The binder covered a largely hydrophobic surface on the growth inhibitor PemK from an unclassified Devosia, made up of a helix near the end of the chain, neighboring strands and the loops around them. All structures and changes in binding described here came from computation, not from experiment.

The target sequence: MKRGDIVTTAMQGDYGKPRPALIVQSDTFGETDSVMLLLITSTLERASLLRVDMAPSAANGLRKPSQVQIDRLMTTRRERIGPVVGTAGEQVMTEIDRQLLSFLSLEL

The starting binder, a 90-residue minibinder: MSKEFKEVIEDIAKLLGLNANDIKKALKEGKGKEVFWKLLEAMAARGINAEKELNELIRIAKTSKTPEERRKKGLKVLKKIRKKVRKALQ

Computed backbone of the complex, before any changes:
């Protein structure tokens, strides 16, 4: 699995429903037990500064209009990551990078 | 990026054993994104979880009303990360 992959992961405990998530760790991450990801939800918020829209597509494996939750960055163990269901694509990942690091004012 | 942000980032990098000159050069070249991902990788390798602080930084960037408010609040959180790293490495 790599940056930009959309995977399923168990949310809290063994009985939670799998949720889609976007792998955001840099390609330079070494061999660590943890994977860094952003949660994806189909419970949409209008005009949210903390959401990046994702339309469903064959490439990304999503079945509903969805949003990446920028403020739901989390880490989990590699073994808790389910199969890769698709990829977010370059345009989405560019926007994710912009959003995640905007607090550093690095865009300029 | 502000001088204060750069100084705290350099401190964190040094604590994590990253090459200080490489980090300083990368920040001068506007490669702060790459530096920050290296810090996150180094923290993850040592089991240091800054998840809450990172999410707080993102919220501050998006919801602060002025650049000055954003800078002050963000710096405070970045210093929390530095303190967490220092504590984990004792």
């Amino acid at each position: 699995m790599k940056r930009g992959d959309i995977v399923t992961t168990a949310m809290q405990g063994d009985y939670g429903k799998p949720r889609p998530a976007l792998i955001v760790q840099s390609d330079t991450f070494g061999e660590t037990d943890s994977v860094m990801l952003l949660l994806i939800t189909s419970t949409l918020e209008r005009a949210s500064l903390l959401r990046v829209d994702m339309a469903p597509s064959a490439a990304n494996g999503l079945r509903k209009p969805s949003q990446v939750q920028i403020d739901r960055l989390m880490t989990t163990r590699r073994e808790r990551i389910g199969p890769v269901v698709g990829t977010a694509g370059e345009q989405v990942m560019t926007e994710i990078d912009r959003q995640l690091l905007s607090f550093l004012s690095l865009e300029l | 990026m502000s001088k204060e942000f750069k100084e705290v980032i350099e401190d964190i990098a040094k604590l994590l054993g990253l090459n200080a000159n490489d980090i300083k050069k990368a920040l001068k070249e506007g490669k702060g994104k790459e530096v920050f991902w290296k810090l996150l990788e180094a923290m993850a390798a040592r089991g240091i979880n800054a998840e809450k602080e990172l999410n707080e930084l993102i919220r501050i960037a998006k919801t602060s009303k002025t650049p000055e408010e954003r800078r002050k609040k963000g710096l405070k959180v970045l210093k929390k990360i530095r303190k967490k790293v220092r504590k984990a490495l004792q």

The binder met the target mainly through its third and fourth helices. Every swap was made in the binder, and each mutant was built on and compared with the template, the best design up to that point.

The first mutant combined Trp37Phe, Arg59Lys and Val85Leu. Trp37, on the third helix, lay against the target's Val24, Gln25, Ser26, Phe29, Met36, Leu100 and Leu101. Arg59, on the fourth, formed a salt bridge with target Asp71, and Val85 had no lasting contact. The mutant was predicted to be strongly affinity-lowering. No reliable bound structure emerged, though shrinking so well-connected a tryptophan was a plausible cause.

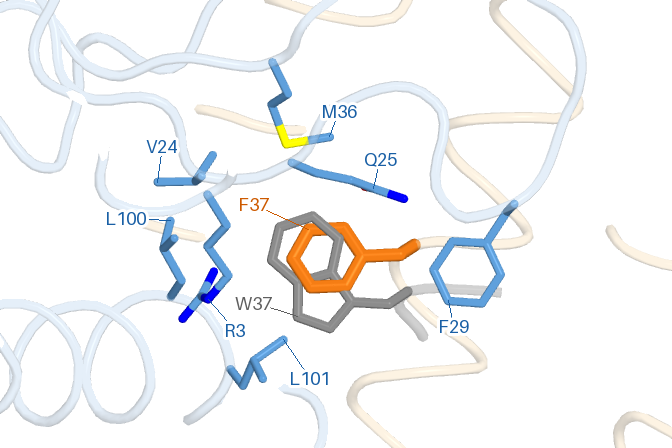
Trp37Phe near target Val24, Phe29 and Met36, with the old side chain gray, the new one orange and target residues blue. In every panel, a dashed line is a polar contact in that particular model; a bond that most other predictions lack is treated as absent in the text.

Next came Glu51Lys, Leu57Met and Arg59Glu, all on the fourth helix. Glu51 touched target Met74 and hydrogen-bonded to the backbone of Thr75, Leu57 rested on target Phe103, and Arg59 paired with Asp71. As I read the prediction, this was a loss for binding. The complex could not be modelled with confidence, but a glutamate facing Asp71 may have turned attraction into repulsion.

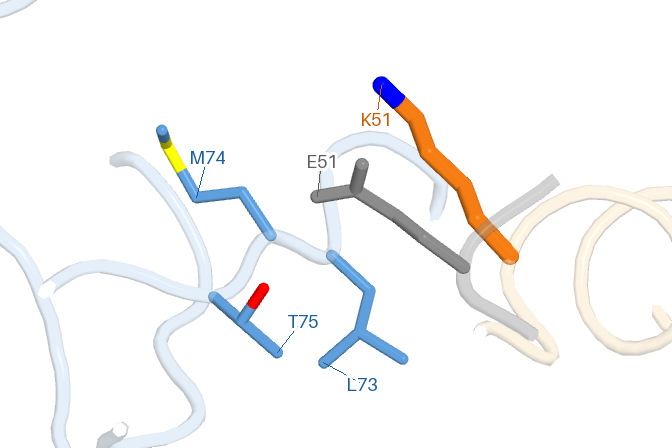
Glu51Lys beside target Leu73, Met74 and Thr75.

Glu51Leu alone replaced the glutamate that met the target's strand at Met74 and Thr75. Its predicted effect on binding was highly favorable, and the mutant became the template. Leu51 gave up the hydrogen bond but nestled against target Met36, Met74 and Thr75, while binder Arg59 gained a bond to the backbone of Asp71. A compact side chain probably fitted this methionine-rich spot better than a long, charged one.

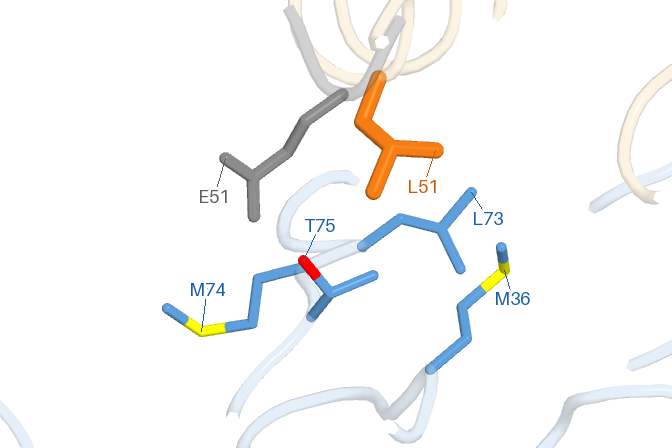
Glu51Leu with target Met36, Leu73, Met74 and Thr75.

Two changes were then made, Leu51Asp and Lys62Arg. Leu51 sat on those methionines and Thr75, while Lys62 touched target Leu49, Leu50 and Ile70 and hydrogen-bonded to Gln99. The computed outcome for binding was an improvement, and both swaps entered the template. Asp51 hydrogen-bonded to the side chain and backbone of target Thr75. Arg62 bonded to the backbone of Leu49, despite lying near the target's like-charged Arg98. Either could have supplied the gain. Aspartate has roughly leucine's shape, so it may have kept the fit while adding polar bonds.

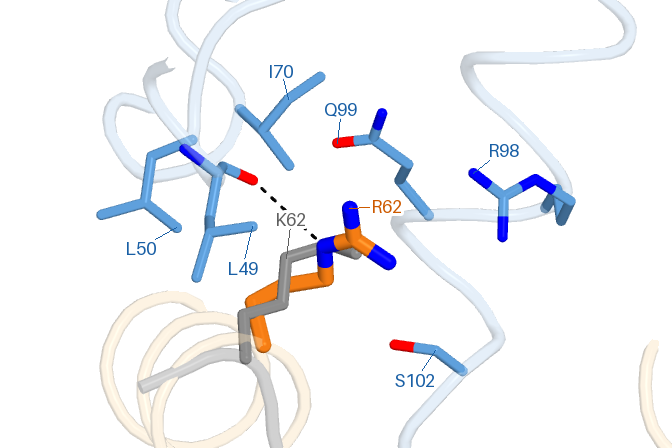
Lys62Arg among target Leu49, Leu50, Arg98 and Gln99.

Ser2Lys and Leu54Ile altered a serine that touched target Glu107 and a leucine that only grazed target Met36 and Leu73. The predicted consequence was preserved binding, and the template stayed. Lys2 reached Glu107 and Leu108 without forming a salt bridge, and Ile54 brushed Leu73. Both positions seemed marginal to the interface.

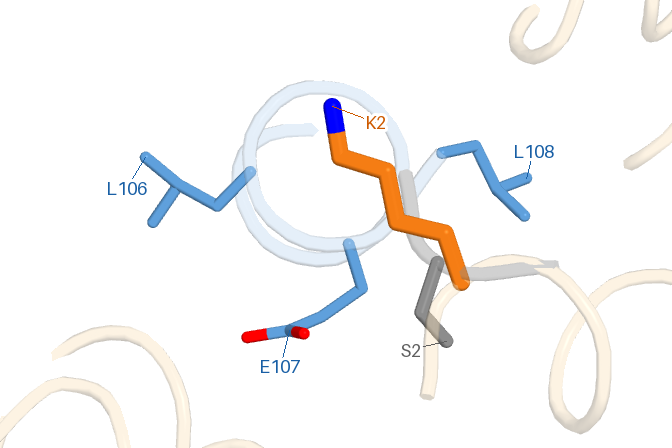
Ser2Lys near target Leu106, Glu107 and Leu108.

Leu40Trp and Arg59Asn replaced a leucine resting on target Met36 and the arginine bonded to Asp71. This variant was computed to be affinity-lowering. Trp40 reached target Val24, Met36 and Leu73 and hydrogen-bonded to Thr75, but Asn59 scarcely met Asp71. The lost salt bridge may have outweighed the added contacts, or the tryptophan may itself have been too bulky.

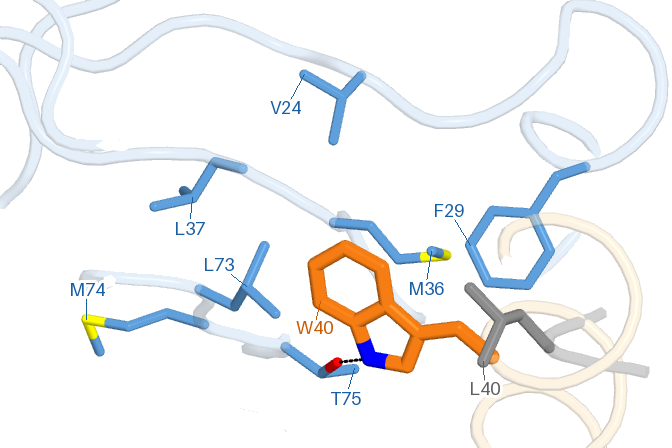
Leu40Trp among target Val24, Met36, Leu73 and Thr75.

Met1Val, Trp37Ala and Asp51Tyr came together. Met1 touched target Leu104, Trp37 now lay along Val24, Gln25 and Ser26, and Asp51 held Thr75. I read the prediction as a heavy loss for binding. With no dependable bound structure, one could only infer that removing the large ring, crowding the Thr75 site, or both had been costly.

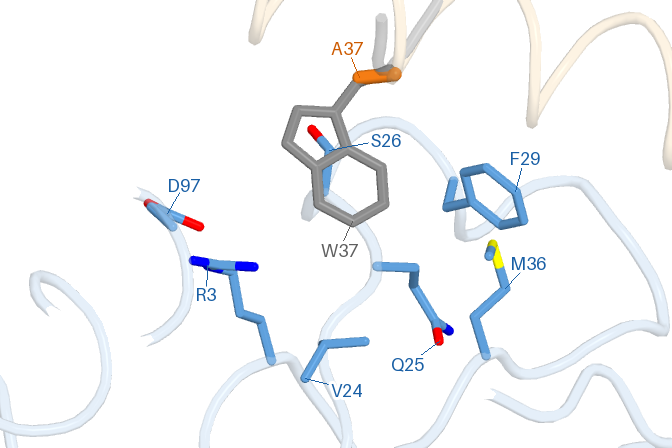
Trp37Ala, laid onto the template's pose, near target Val24, Gln25, Ser26 and Phe29.

Gly32Leu added a side chain on the third helix, where glycine made only faint contact with target Leu104. The modelled effect on binding was essentially null, and the swap was not kept. Leu32 did settle against Leu104, showing that an added hydrophobic contact need not improve a design.

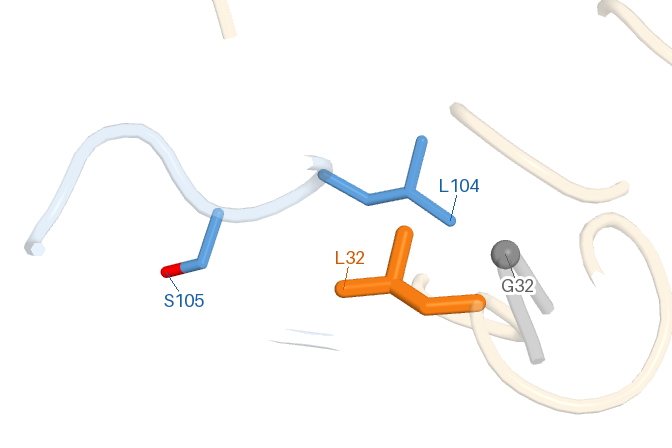
Gly32Leu beside target Leu104 and Ser105.

Another mutant carried Met1Ala, Asp51Phe and Leu57Ser, at positions touching the target's Leu104, Met74 and Thr75, and Phe103, respectively. The predicted outcome for binding was a decline. Ala1 grazed Glu107, Ser57 still met Phe103, and Phe51 spread over target Met36, Leu73, Met74 and Thr75 without hydrogen bonds. The ring's wider reach may not have repaid the lost bonds, although the other swaps could have contributed.

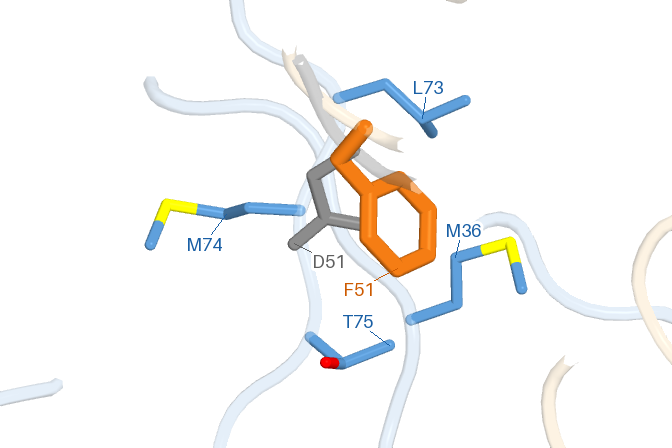
Asp51Phe against target Met36, Leu73, Met74 and Thr75.

Trp37Phe and Asp51Glu were chemically conservative swaps of the residues on the target's Val24 to Ser26 loop and on Thr75. The computed consequence was greatly weakened binding. Phe37 left the loop and touched only Met36, while Glu51 kept the bond to the backbone of Thr75 but lost the one to its side chain. Exact size appeared to matter at one or both sites.

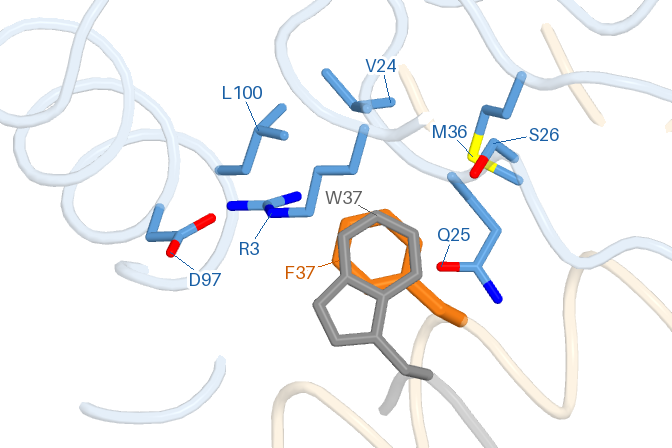
Trp37Phe with target Val24, Gln25, Ser26 and Met36.

Ser2Arg, Asn49His and Arg62Met followed. Ser2 touched target Glu107, Asn49 skimmed Thr75, and Arg62 bonded to the backbone of target Leu49 while lying on Leu50 and Gln99. The variant was predicted to be affinity-lowering. Arg2 barely reached Leu108, and His49 leaned on Thr75. Met62 stayed on Leu50 and Gln99 and removed the charge near Arg98, but its side chain could not donate a hydrogen bond, one possible reason for the drop.

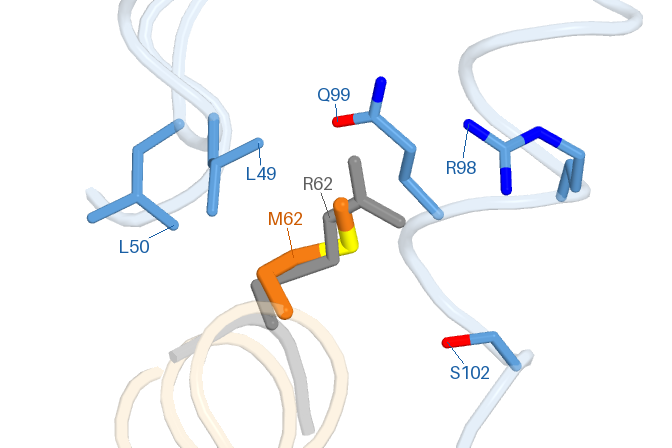
Arg62Met near target Leu49, Leu50, Arg98 and Gln99.

Trp37Leu changed only the residue lying along target Val24, Gln25 and Ser26. To my eye, the prediction was a clear loss for binding. Leu37 held no stable contact, and the binder's neighboring Phe36 and Leu40 lost their hold on target Leu101 and Met36, respectively. Hydrophobicity alone was apparently insufficient, and the broad tryptophan ring may have helped seat the whole helix.

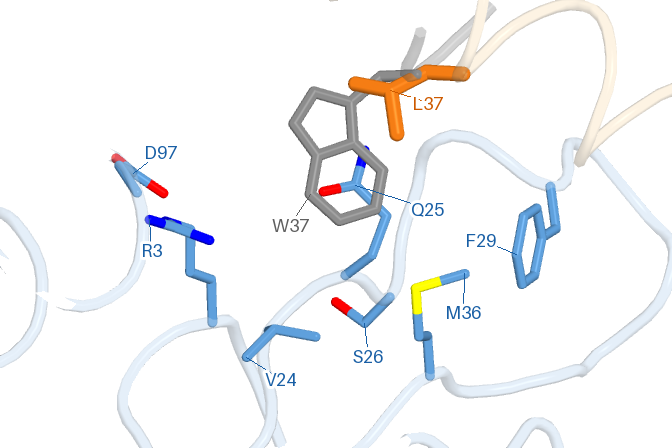
Trp37Leu near target Val24, Gln25, Ser26 and Phe29.

Leu57Ala trimmed a side chain resting on target Phe103. Its computed effect on binding was negligible, and the template was unchanged. Ala57 still touched the ring, suggesting that the helix passed close enough for a methyl group to serve.

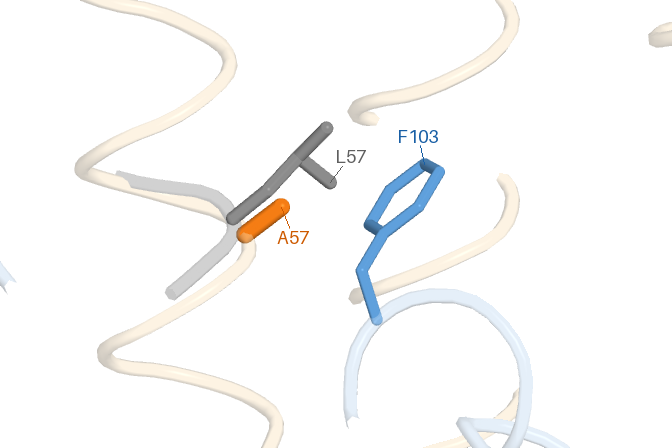
Leu57Ala beside target Phe103.

A single change, Phe36Ile, was made where the binder met Leu101 and Phe103 on the target's helix. The predicted outcome for binding was no real change, so Phe36 remained. Ile36 kept both contacts and added Leu104. This patch seemed to accept hydrophobic bulk whether aromatic or not.

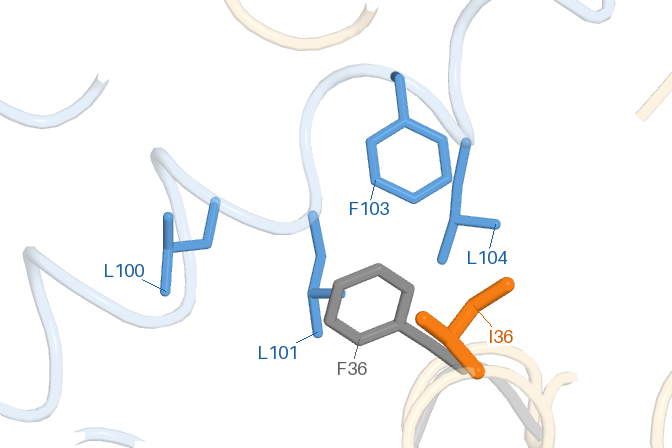
Phe36Ile against target Leu100, Leu101, Phe103 and Leu104.

Leu15Met, Trp37Phe and Asp51Lys combined a first-helix position lacking any regular target contact with the residues on the Val24 to Ser26 loop and Thr75. The modelled consequence was sharply weakened binding. No trustworthy complex was obtained, but the result agreed with earlier losses when position 37 shrank or position 51 grew.

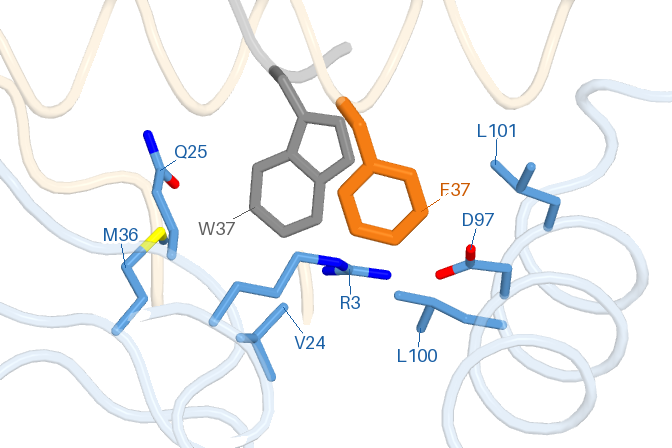
Trp37Phe near target Val24, Gln25, Met36 and Leu101.

Gly32Leu returned alongside Ala44Ile and Ala61Gly. Gly32 skimmed target Leu104, Ala44 touched Phe29, and Ala61 lay against Ser102 and Phe103. The variant was predicted to be affinity-enhancing and became the template. Leu32 met Leu104, Ile44 filled the space among target Phe29, Thr32, Ser34, Met36 and Thr75, and the backbone of Gly61 hydrogen-bonded to Ser102. Since Gly32Leu alone had been neutral, the gain probably came from the fuller packing at 44, a closer approach at 61, or both.

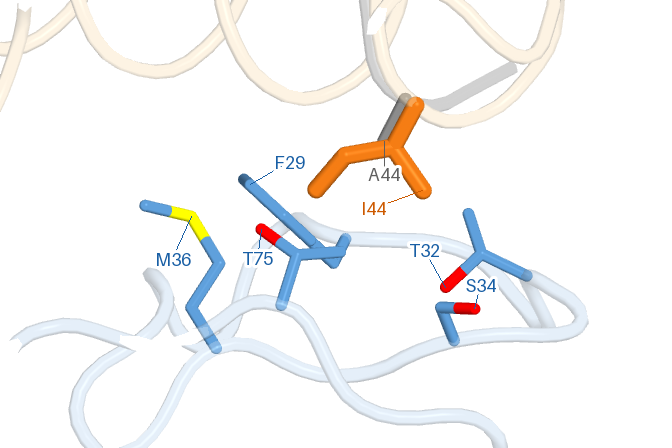
Ala44Ile among target Phe29, Thr32, Ser34, Met36 and Thr75.

Ile58Met, Gly61Asn and Arg71Met were then combined. Ile58 sat among target Ile70, Leu73 and Leu100, Gly61 bonded to Ser102, and the binder's Arg71, on its fifth helix, had no consistent contact. I read this prediction as a loss for binding. Met58 lost Leu73, whereas Asn61 hydrogen-bonded to Ser102 and the backbones of Gln99 and Phe103, and Met71 reached target Leu106. These mostly richer contacts did not explain the decline.

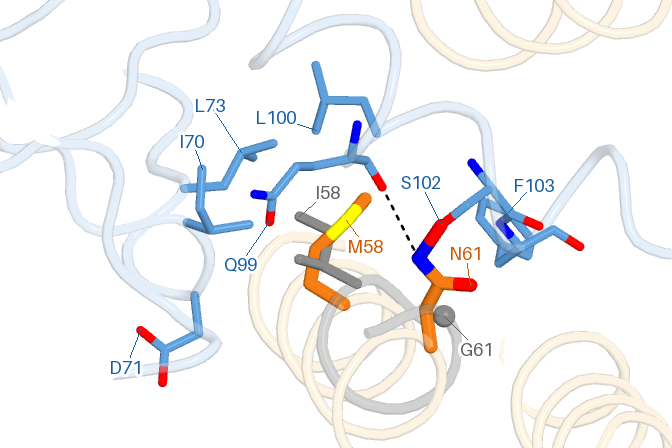
Ile58Met and Gly61Asn with target Ile70, Leu73, Gln99, Ser102 and Phe103.

The best design was therefore the template carrying Gly32Leu, Ala44Ile, Glu51Asp, Ala61Gly and Lys62Arg. It was predicted to bind far better than the start, with a confidently modelled interface.

Its sequence: MSKEFKEVIEDIAKLLGLNANDIKKALKEGKLKEVFWKLLEAMIARGINADKELNELIRIGRTSKTPEERRKKGLKVLKKIRKKVRKALQ

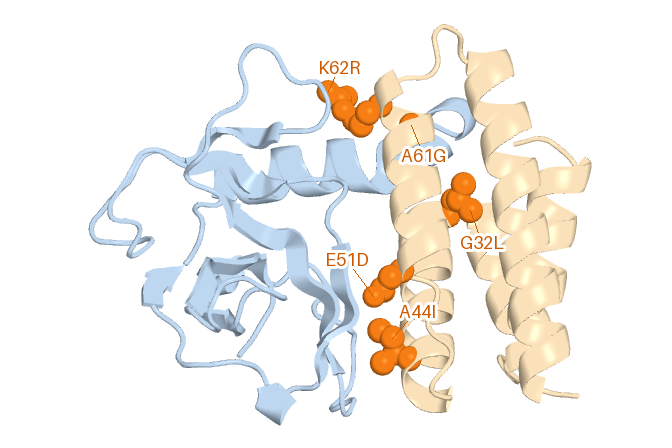
The final complex, with the target pale blue, the binder pale orange and side chains that differ from the start as orange spheres.

For this target, the predictions favored tryptophan at binder position 37, against the target's Gln25, Ser26, Phe29 and Met36. At position 51 they favored a compact residue, either leucine for packing or, in the best design, aspartate bonded to target Thr75. Arginine at 59 facing target Asp71, arginine at 62 bonding to the backbone of target Leu49, isoleucine at 44 and 58, and glycine at 61 also belonged to the favored interface, though none was tested alone. Binder positions 32, 36 and 57, facing the target's helix, tolerated the different hydrophobic side chains tried singly.

The predictions argued against smaller residues at 37, long or aromatic ones at 51, and giving up the arginines at 59 and 62, although much of that evidence came from combined swaps. They favored side chains sized to each site over simply adding contacts.